Biochemist: The target is a peptidase A1 domain-containing protein from a Chloroflexota bacterium.

Target sequence: MAQYTNGFDSYQVFYYSGPTQFLAVIQVYASGVFNGRIGFYPDAGPVIPNGEIQPTGVKVPAINYPISHFDAVMGILRFEKPLYIFLDTGTGVGFLGTAQPEPVGEQEGK

Starting nanobody: QVQLVETGGGLVQPGGSLRLSCTASGFTLGYYYTTWYRQAPGKQRELVAVITSSGDRTNYTDSVRGRFTISRDNTKNMVYLQMNSLKPEDTAVYYCNVEWNGSWGQGTQVTVSS

Co-folded model of the target and the binder:
């Protein structure tokens, strides 16, 4: 089991036009290093569970939402700082979160 | 070169079982989610089952839930689909794929008929 708290400072959005597993993906980066993924699956299909991926050989969290939540997630990304992805692989619970920048979040850059 | 190979299809009577296998060359399947899809003649390709990279979570489309089981053996770089209680409606070409890969293998034909 692993828990992830993966902060990020930039992201790329991929909105797919083809028949793919995800209709959109947001890749997140901490200082240019790939650090997690947010996937958006079709509302009509089965829920795609959260989990780990390692496309660069290093395990990172992958959390997923229905595509109908895409605008809400983009709202958090555009207006909130700092940002992180949480994932507990034991429970499958994951979320996109913010942290206070002052007493707690300032030391968490490692 | 990234390639996915599906095997294990065949002709089977209603109520029968088949086990499909998915293997990859050029990359490690265990790094990614793997999804089984199927496509019947004249229909769009549909998701059948999905498994997380570690294999700890799975999900299925409703029409196969309770009859099909997706699994993986990351030490062998393989993903499987166990299909039980097969129905004529399950007749299709079955494909495996990973997240972003836009290329499809040949698939494996499953035919359920009496």
């Amino acid at each position: 089991m692993a828990q992830y708290t993966n902060g990020f400072d930039s992201y790329q959005v991929f909105y797919y036009s083809g028949p793919t597993q995800f209709l959109a993906v947001i890749q997140v980066y901490a200082s240019g290093v790939f650090n997690g993924r947010i996937g958006f699956y079709p509302d009509a299909g089965p829920v795609i569970p959260n989990g780990e991926i390692q496309p660069t050989g290093v395990k990172v969290p992958a959390i997923n939402y229905p595509i109908s939540h895409f605008d809400a997630v983009m709202g958090i990304l555009r207006f909130e700082k700092p940002l992180y992805i949480f994932l507990d692989t034991g429970t499958g619970v994951g979320f996109l979160g913010t942290a206070q920048p002052e007493p707690v979040g300032e030391q968490e850059g490692k | 070169q990234v390639q996915l190979v599906e095997t294990g299809g065949g002709l089977v009577q209603p109520g029968g079982s088949l086990r499909l296998s998915c293997t990859a060359s050029g990359f490690t399947l265990g790094y990614y989610y793997t999804t089984w899809y199927r496509q019947a003649p004249g229909k769009q390709r549909e998701l059948v089952a999905v498994i997380t990279s570690s294999g700890d979570r799975t999900n299925y489309t409703d029409s196969v839930r309770g009859r099909f089981t997706i699994s993986r053996d990351n030490t062998k770089n393989m993903v499987y689909l166990q299909m039980n209680s097969l129905k004529p409606e399950d007749t299709a070409v079955y494909y495996c794929n990973v997240e972003w890969n836009g290329s499809w293998g040949q698939g494996t034909q499953v035919t359920v008929s009496s």

Structural biologist: All the structures and effects on binding here come from computation, not experiment.

Biochemist: Numbering each chain sequentially, the first round is Y32I+D56G. What do those binder residues touch?

Structural biologist: Tyr32 in CDR1 rests on the target's Pro55, and Asp56 in CDR2 just grazes its Thr89. The pair scores below the starting design, which remains our template. The variant has no reliable pose; losing a ring stacked on proline may matter, but I can't separate the two changes.

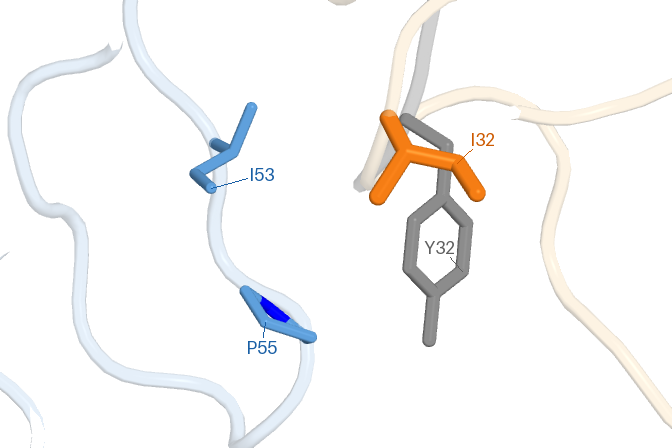
Y32I near the target's Ile53 and Pro55, with the old side chain gray, the new one orange and target residues blue. In every panel, a dashed line is a polar contact in that particular model; the text counts only contacts that most of the models share.

Biochemist: What about Y33G?

Structural biologist: Tyr33 in CDR1 lies against the target's Ile48, Pro49 and Ile53 and hydrogen-bonds to the backbone of Pro49 and Gly51. Glycine is predicted to diminish binding. Its placement is uncertain, but with no side chain it presumably leaves that nonpolar patch uncovered.

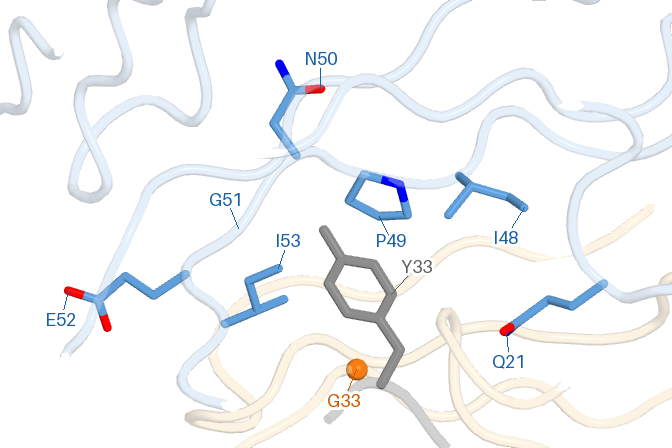
Y33G with target residues including Ile48, Pro49, Gly51 and Ile53.

Biochemist: And Y31F, in the same loop?

Structural biologist: Tyr31 leans on the target's Gln54, and their backbones share a hydrogen bond. The variant scores about level with the template and isn't kept. Phe31 preserves both interactions, suggesting the hydroxyl is dispensable, and the binder's Tyr37 gains contact with the target's Gln21.

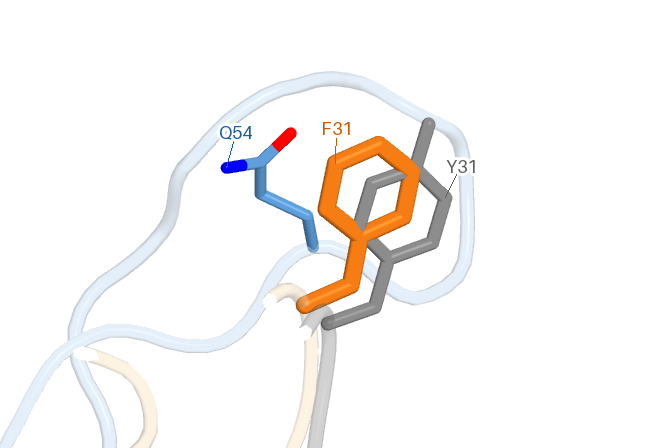
Y31F beside the target's Gln54.

Biochemist: How does R57Y+N59D fare?

Structural biologist: Both are in CDR2. Arg57 lies against the target's Pro49 and Gly92 and hydrogen-bonds to the backbone of Thr89, Gly90 and Thr91, while Asn59 bonds to the target's Val47 backbone. The modelled interface deteriorates, leaving no dependable pose. Tyrosine can't match arginine's spread of hydrogen-bond donors, and aspartate lacks asparagine's amide donor, so either could be responsible.

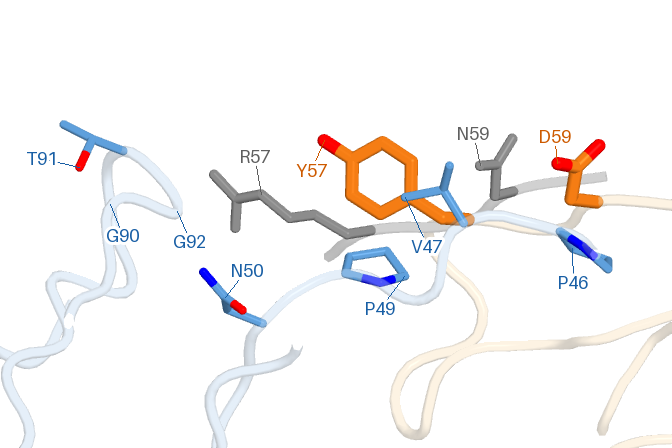
R57Y+N59D with target residues including Val47, Pro49, Gly90 and Gly92.

Biochemist: What happens with Y33S?

Structural biologist: This replaces the ring covering the target's Ile48, Pro49 and Ile53, and the design is predicted to bind worse. I can't assign new contacts. Serine keeps a hydroxyl, but is probably too short to cover the patch or reach the same backbone partners.

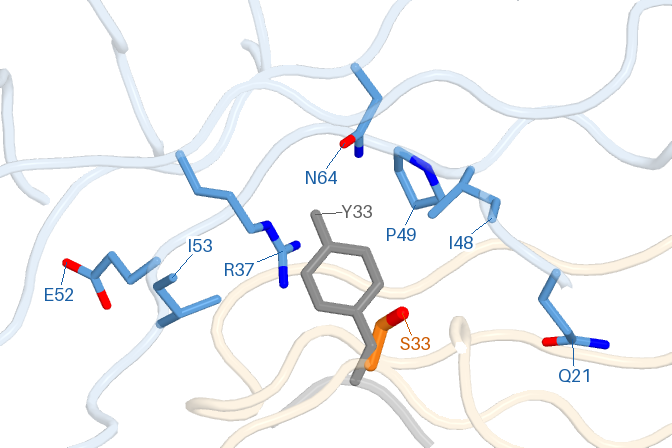
Y33S with target residues including Ile48, Pro49, Ile53 and Asn64.

Biochemist: And Y31L?

Structural biologist: Tyr31 is the residue paired with the target's Gln54. Leucine scores below the template and can't be placed with confidence. Since phenylalanine is tolerated, a flat ring may lie along the glutamine better than a branched side chain does.

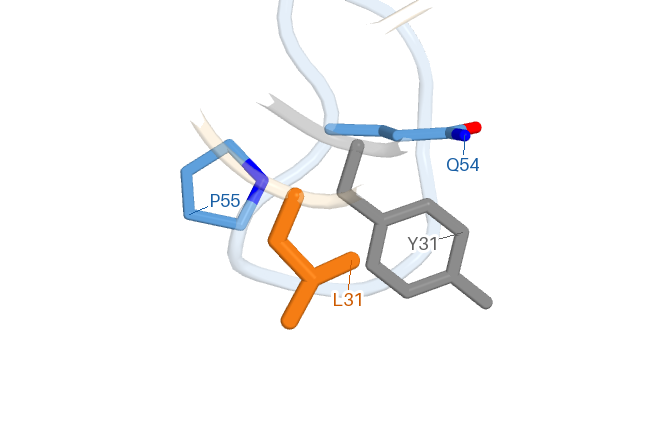
Y31L near the target's Gln54 and Pro55.

Biochemist: What does Y33N do?

Structural biologist: Tyr33 supplies both nonpolar contact and hydrogen bonds around the target's Pro49. Asparagine is predicted to diminish binding, and its pose is unresolved. An amide can form hydrogen bonds, so, taken with glycine and serine, this points to a need for the ring's bulk and reach.

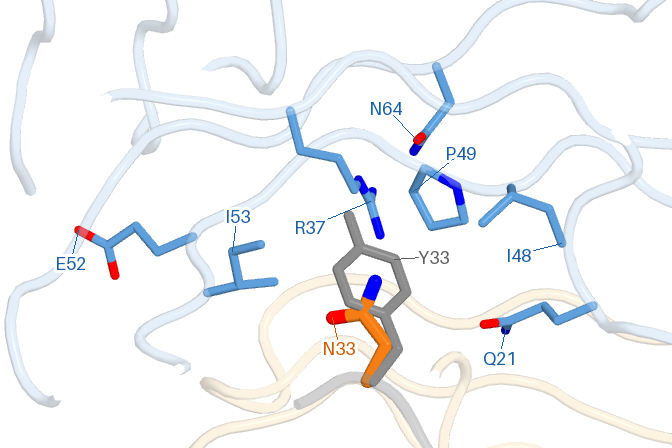
Y33N laid onto the template's pose, with target residues including Ile48, Pro49 and Ile53.

Biochemist: How about N59V?

Structural biologist: Asn59 hydrogen-bonds to the backbone of the target's Val47. With valine the modelled interface deteriorates. There is no trustworthy geometry to inspect, but a nonpolar side chain can't make that bond, which is the likely cost.

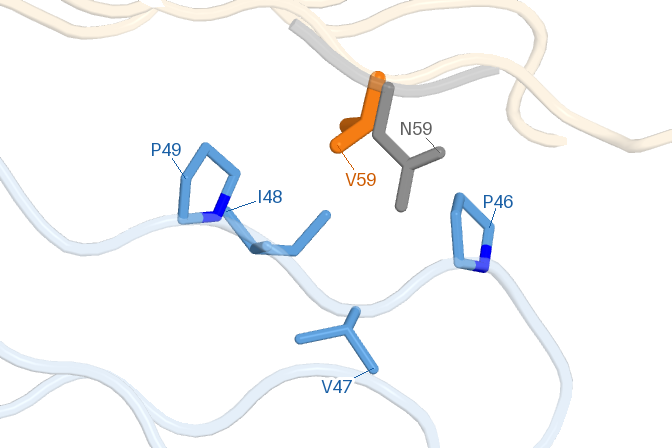
N59V beside the target's Pro46, Val47, Ile48 and Pro49.

Biochemist: And S53G?

Structural biologist: Ser53 in CDR2 hydrogen-bonds to the backbone of the target's Glu52. Glycine is predicted to boost binding, and this becomes the template. Gly53 only brushes Glu52, and the binder's Thr52 loses its packing against the target's Pro49, so the contacts don't explain the gain. Perhaps glycine lets the loop bend more easily.

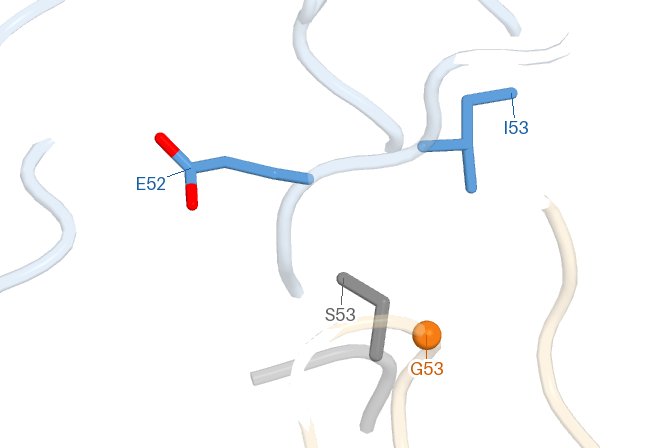
S53G near the target's Glu52 and Ile53.

Biochemist: What comes of T52S+V98F?

Structural biologist: Thr52 now skims the target's Pro49, Asn50 and Gly51, and Val98 in CDR3 hardly reaches its Gln21. Predicted binding is essentially unchanged, so the template stays. Both new residues remain marginal. The binder's Ser54 and Asp56 gain hydrogen bonds to the target's Glu52 backbone, and Tyr33 meets the target's Phe22, but the binder's Thr35 and Glu99 stop packing against Gln21. These shifts may cancel.

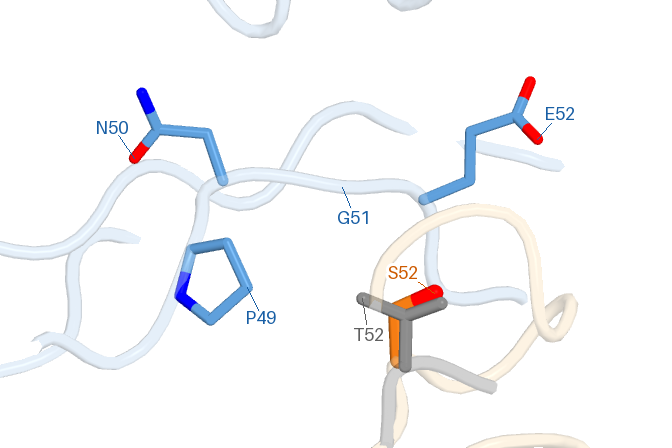
T52S beside the target's Pro49, Asn50, Gly51 and Glu52.

Biochemist: And G53S+R57K?

Structural biologist: Gly53 sits lightly by the target's Glu52, while Arg57 bonds to the target backbone from Thr89 to Thr91. This scores far below the template, with no credible pose. Restoring serine undoes an earlier gain, and lysine probably can't bridge that loop as a broad guanidinium group does, though its share isn't isolated.

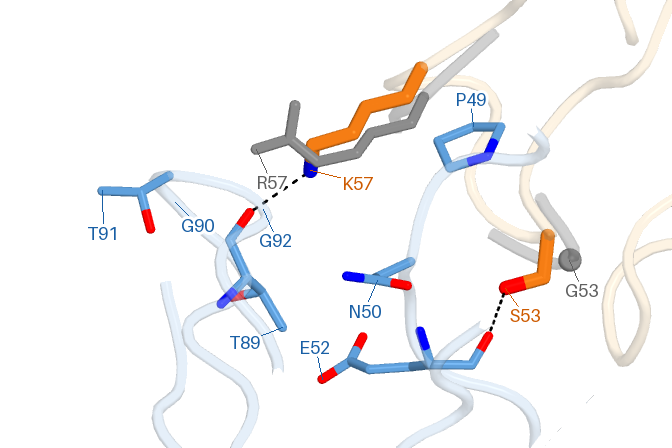
G53S+R57K with target residues including Glu52, Thr89, Gly90 and Thr91.

Biochemist: What about T58L+N59G?

Structural biologist: Thr58 in CDR2 has only glancing contact with the target's Pro49, and Asn59 holds the target's Val47 backbone. The pair is predicted to bind worse, and its contacts are uncertain. Loss of the asparagine's hydrogen bond would fit N59V, but leucine could contribute too.

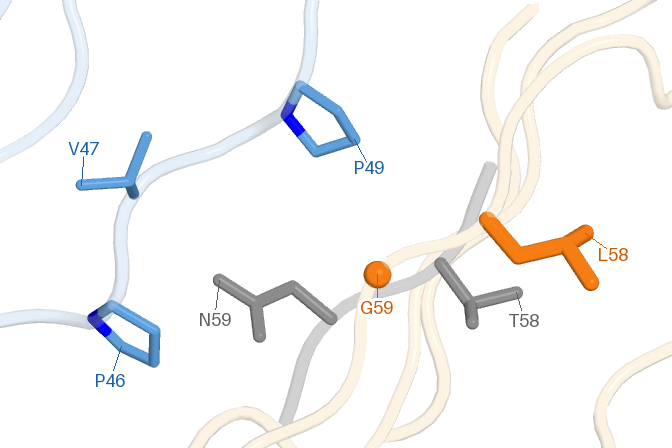
T58L+N59G near the target's Pro46, Val47 and Pro49.

Biochemist: How does Y31F+D56T turn out?

Structural biologist: In this template, Tyr31 pairs with the target's Gln54 and also touches Pro55, and Asp56 sits near the target's Glu52, a like charge. The modelled interface deteriorates sharply, and no pose is convincing. Y31F alone was neutral in the starting design, so suspicion falls on D56T or the combination. Removing a repulsion ought to help, so the contacts offer no explanation.

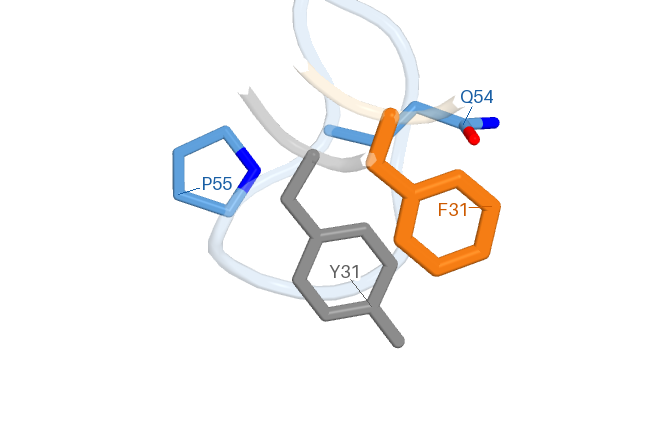
Y31F beside the target's Gln54 and Pro55.

Biochemist: And Y32V+Y33V?

Structural biologist: These tyrosines cover the target's Pro55 and its patch of Ile48, Pro49 and Ile53, respectively. The variant is predicted to bind far worse and can't be positioned reliably. Valine is nonpolar but short and has no hydroxyl, so hydrophobicity alone seems insufficient at one or both sites.

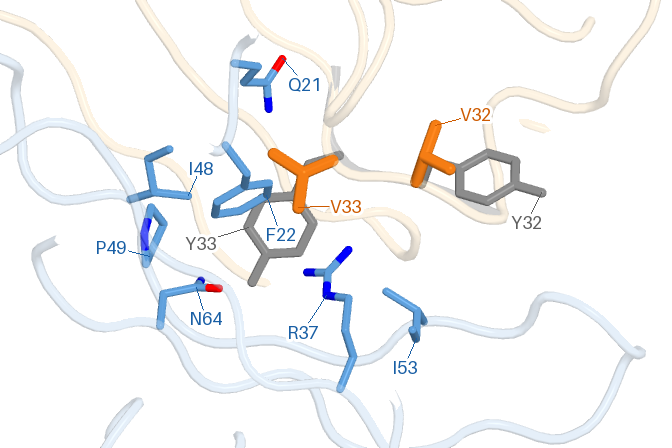
Y32V+Y33V with target residues including Phe22, Ile48, Pro49 and Ile53.

Biochemist: What happens with G30S+W100N?

Structural biologist: Gly30 in CDR1 grazes the target's Gln54, and Trp100 in CDR3 scarcely meets its Tyr16 and Thr20. The pair scores above the template and replaces it. Asn100 nestles against the target's Tyr16, Thr20 and Phe22 and hydrogen-bonds to the backbone of Gln21 and Phe22, although the binder's Thr35 and Glu99 lose their packing against Gln21. Ser30 has no consistent partner. A small amide reaching backbone that tryptophan misses is the likelier explanation, but the changes arrive together.

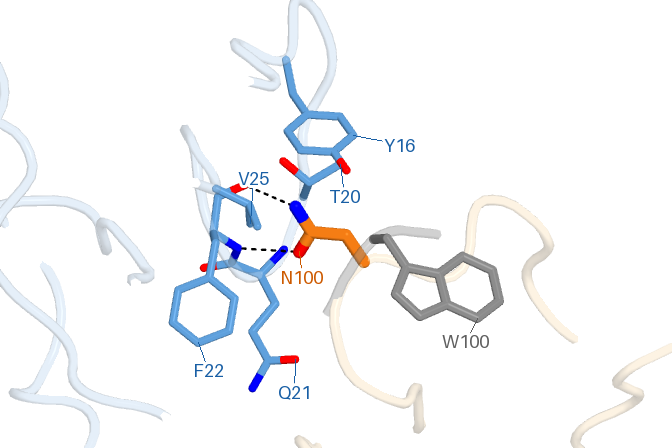
W100N with target residues including Tyr16, Thr20, Gln21 and Phe22.

Biochemist: And N100M?

Structural biologist: Asn100 has that packing and those bonds to the target's Gln21 and Phe22 backbone. Methionine is predicted to diminish binding. It loses them and merely brushes the target's Gln27, probably because it is longer and has no side-chain donor.

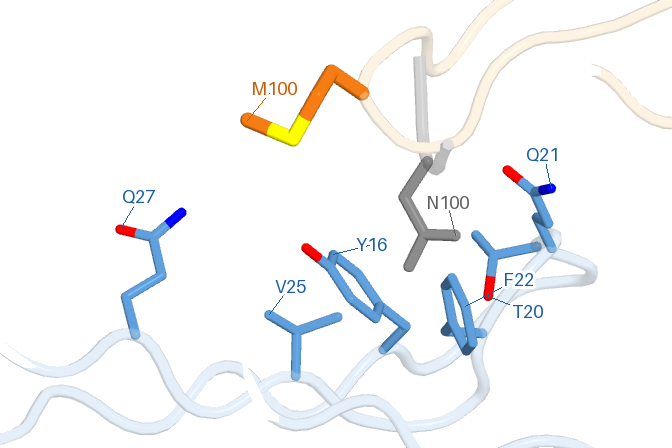
N100M with target residues including Tyr16, Phe22 and Gln27.

Biochemist: What about N100R?

Structural biologist: It replaces the same asparagine, tucked against the target's Tyr16, Thr20 and Phe22, and scores below the template. Arginine keeps only a faint contact with Thr20. It has donors to spare, so the site seems to need a compact group, and perhaps a neutral one.

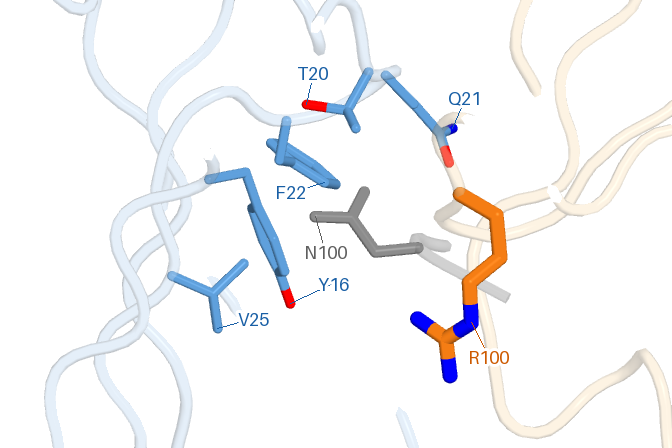
N100R with target residues including Tyr16, Thr20, Gln21 and Phe22.

Biochemist: How does L29S+Y31F fare?

Structural biologist: Leu29 in CDR1 has no stable target contact, while Tyr31 pairs with the target's Gln54. The modelled interface improves, and both changes enter the template. Phe31 keeps that pairing, and Ser29 adds a hydrogen bond to Gln54 through its own backbone. The binder's Ser30 now bonds to the target's Pro55 backbone, and Tyr33 reaches the target's Phe22. Serine at 29 may let the loop settle closer, though it is never tested alone.

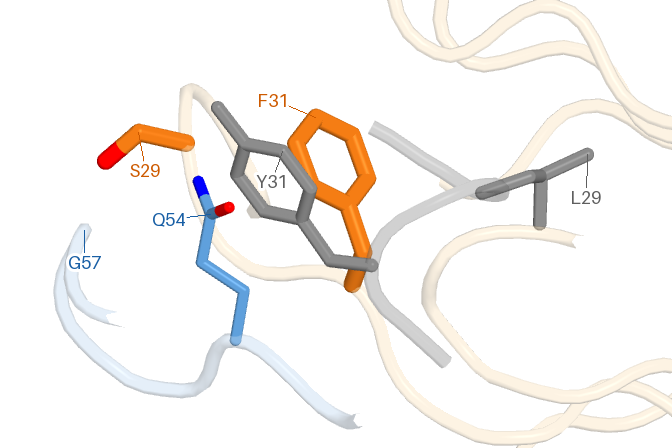
L29S+Y31F near the target's Gln54 and Gly57.

Biochemist: And S30G?

Structural biologist: Ser30 rests on the target's Pro55 and bonds to its backbone. The glycine variant is predicted to bind worse, so serine stays. Gly30 makes no lasting contact, and Ser29 loses its bond to the target's Gln54, suggesting that Ser30 steadies this stretch of the loop.

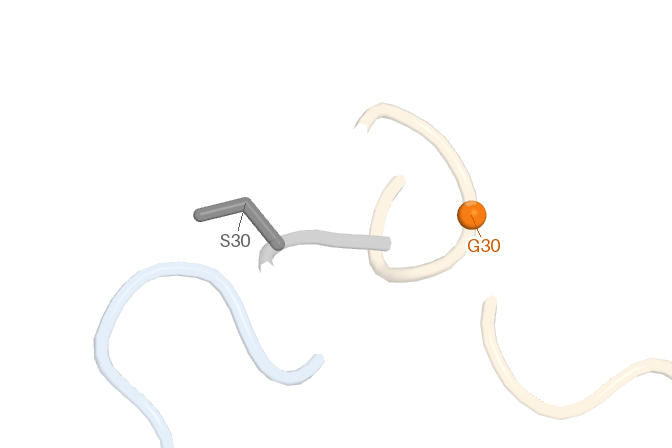
S30G, with the old binder laid onto the new pose and no target residue close enough to draw.

Biochemist: Which design is best overall?

Structural biologist: The one carrying L29S+G30S+Y31F+S53G+W100N. It scores far above the starting design, and its interface is predicted with confidence.

Its sequence: QVQLVETGGGLVQPGGSLRLSCTASGFTSSFYYTTWYRQAPGKQRELVAVITGSGDRTNYTDSVRGRFTISRDNTKNMVYLQMNSLKPEDTAVYYCNVENNGSWGQGTQVTVSS

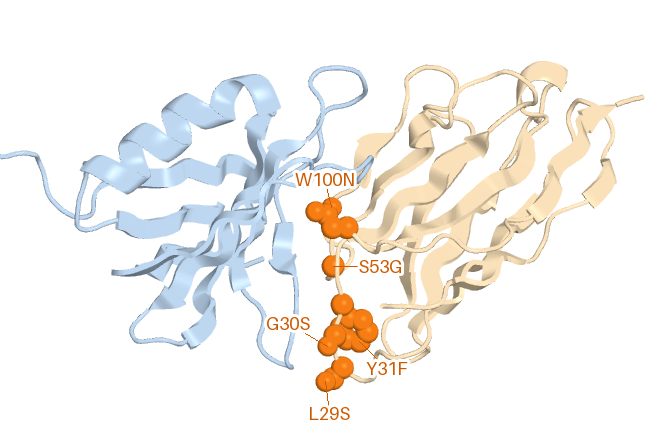
The final complex, with the target pale blue, the binder pale orange and side chains that differ from the start as orange spheres.

Biochemist: So what does this target want from a binder?

Structural biologist: The predictions favor aromatic cover for its nonpolar surface and hydrogen bonds to its exposed backbone. In CDR1, that means tyrosine at 33, which in the final model contacts the target's Phe22, Ile48, Ile53 and Ala62 and bonds to Pro49, Gly51 and Asn64. Beside it, they favor rings at 31 and 32 and serines at 29 and 30, all along the target's Gln54 and Pro55.

In CDR2, they favor glycine at 53, asparagine at 59 for the target's Val47 backbone, and arginine at 57 for the target loop around Thr89. In CDR3, a compact asparagine at 100 suits the backbone at the target's Phe22. The binder's Glu99 also forms a salt bridge with the target's Arg37, though no round tests it.

The predictions argue against small residues at 33, leucine at 31, valine at 59, long or bulky side chains at 100, and glycine at 30 in the final loop. Replacing Tyr32, Asp56 or Arg57 also looks risky, but that evidence comes only from paired changes.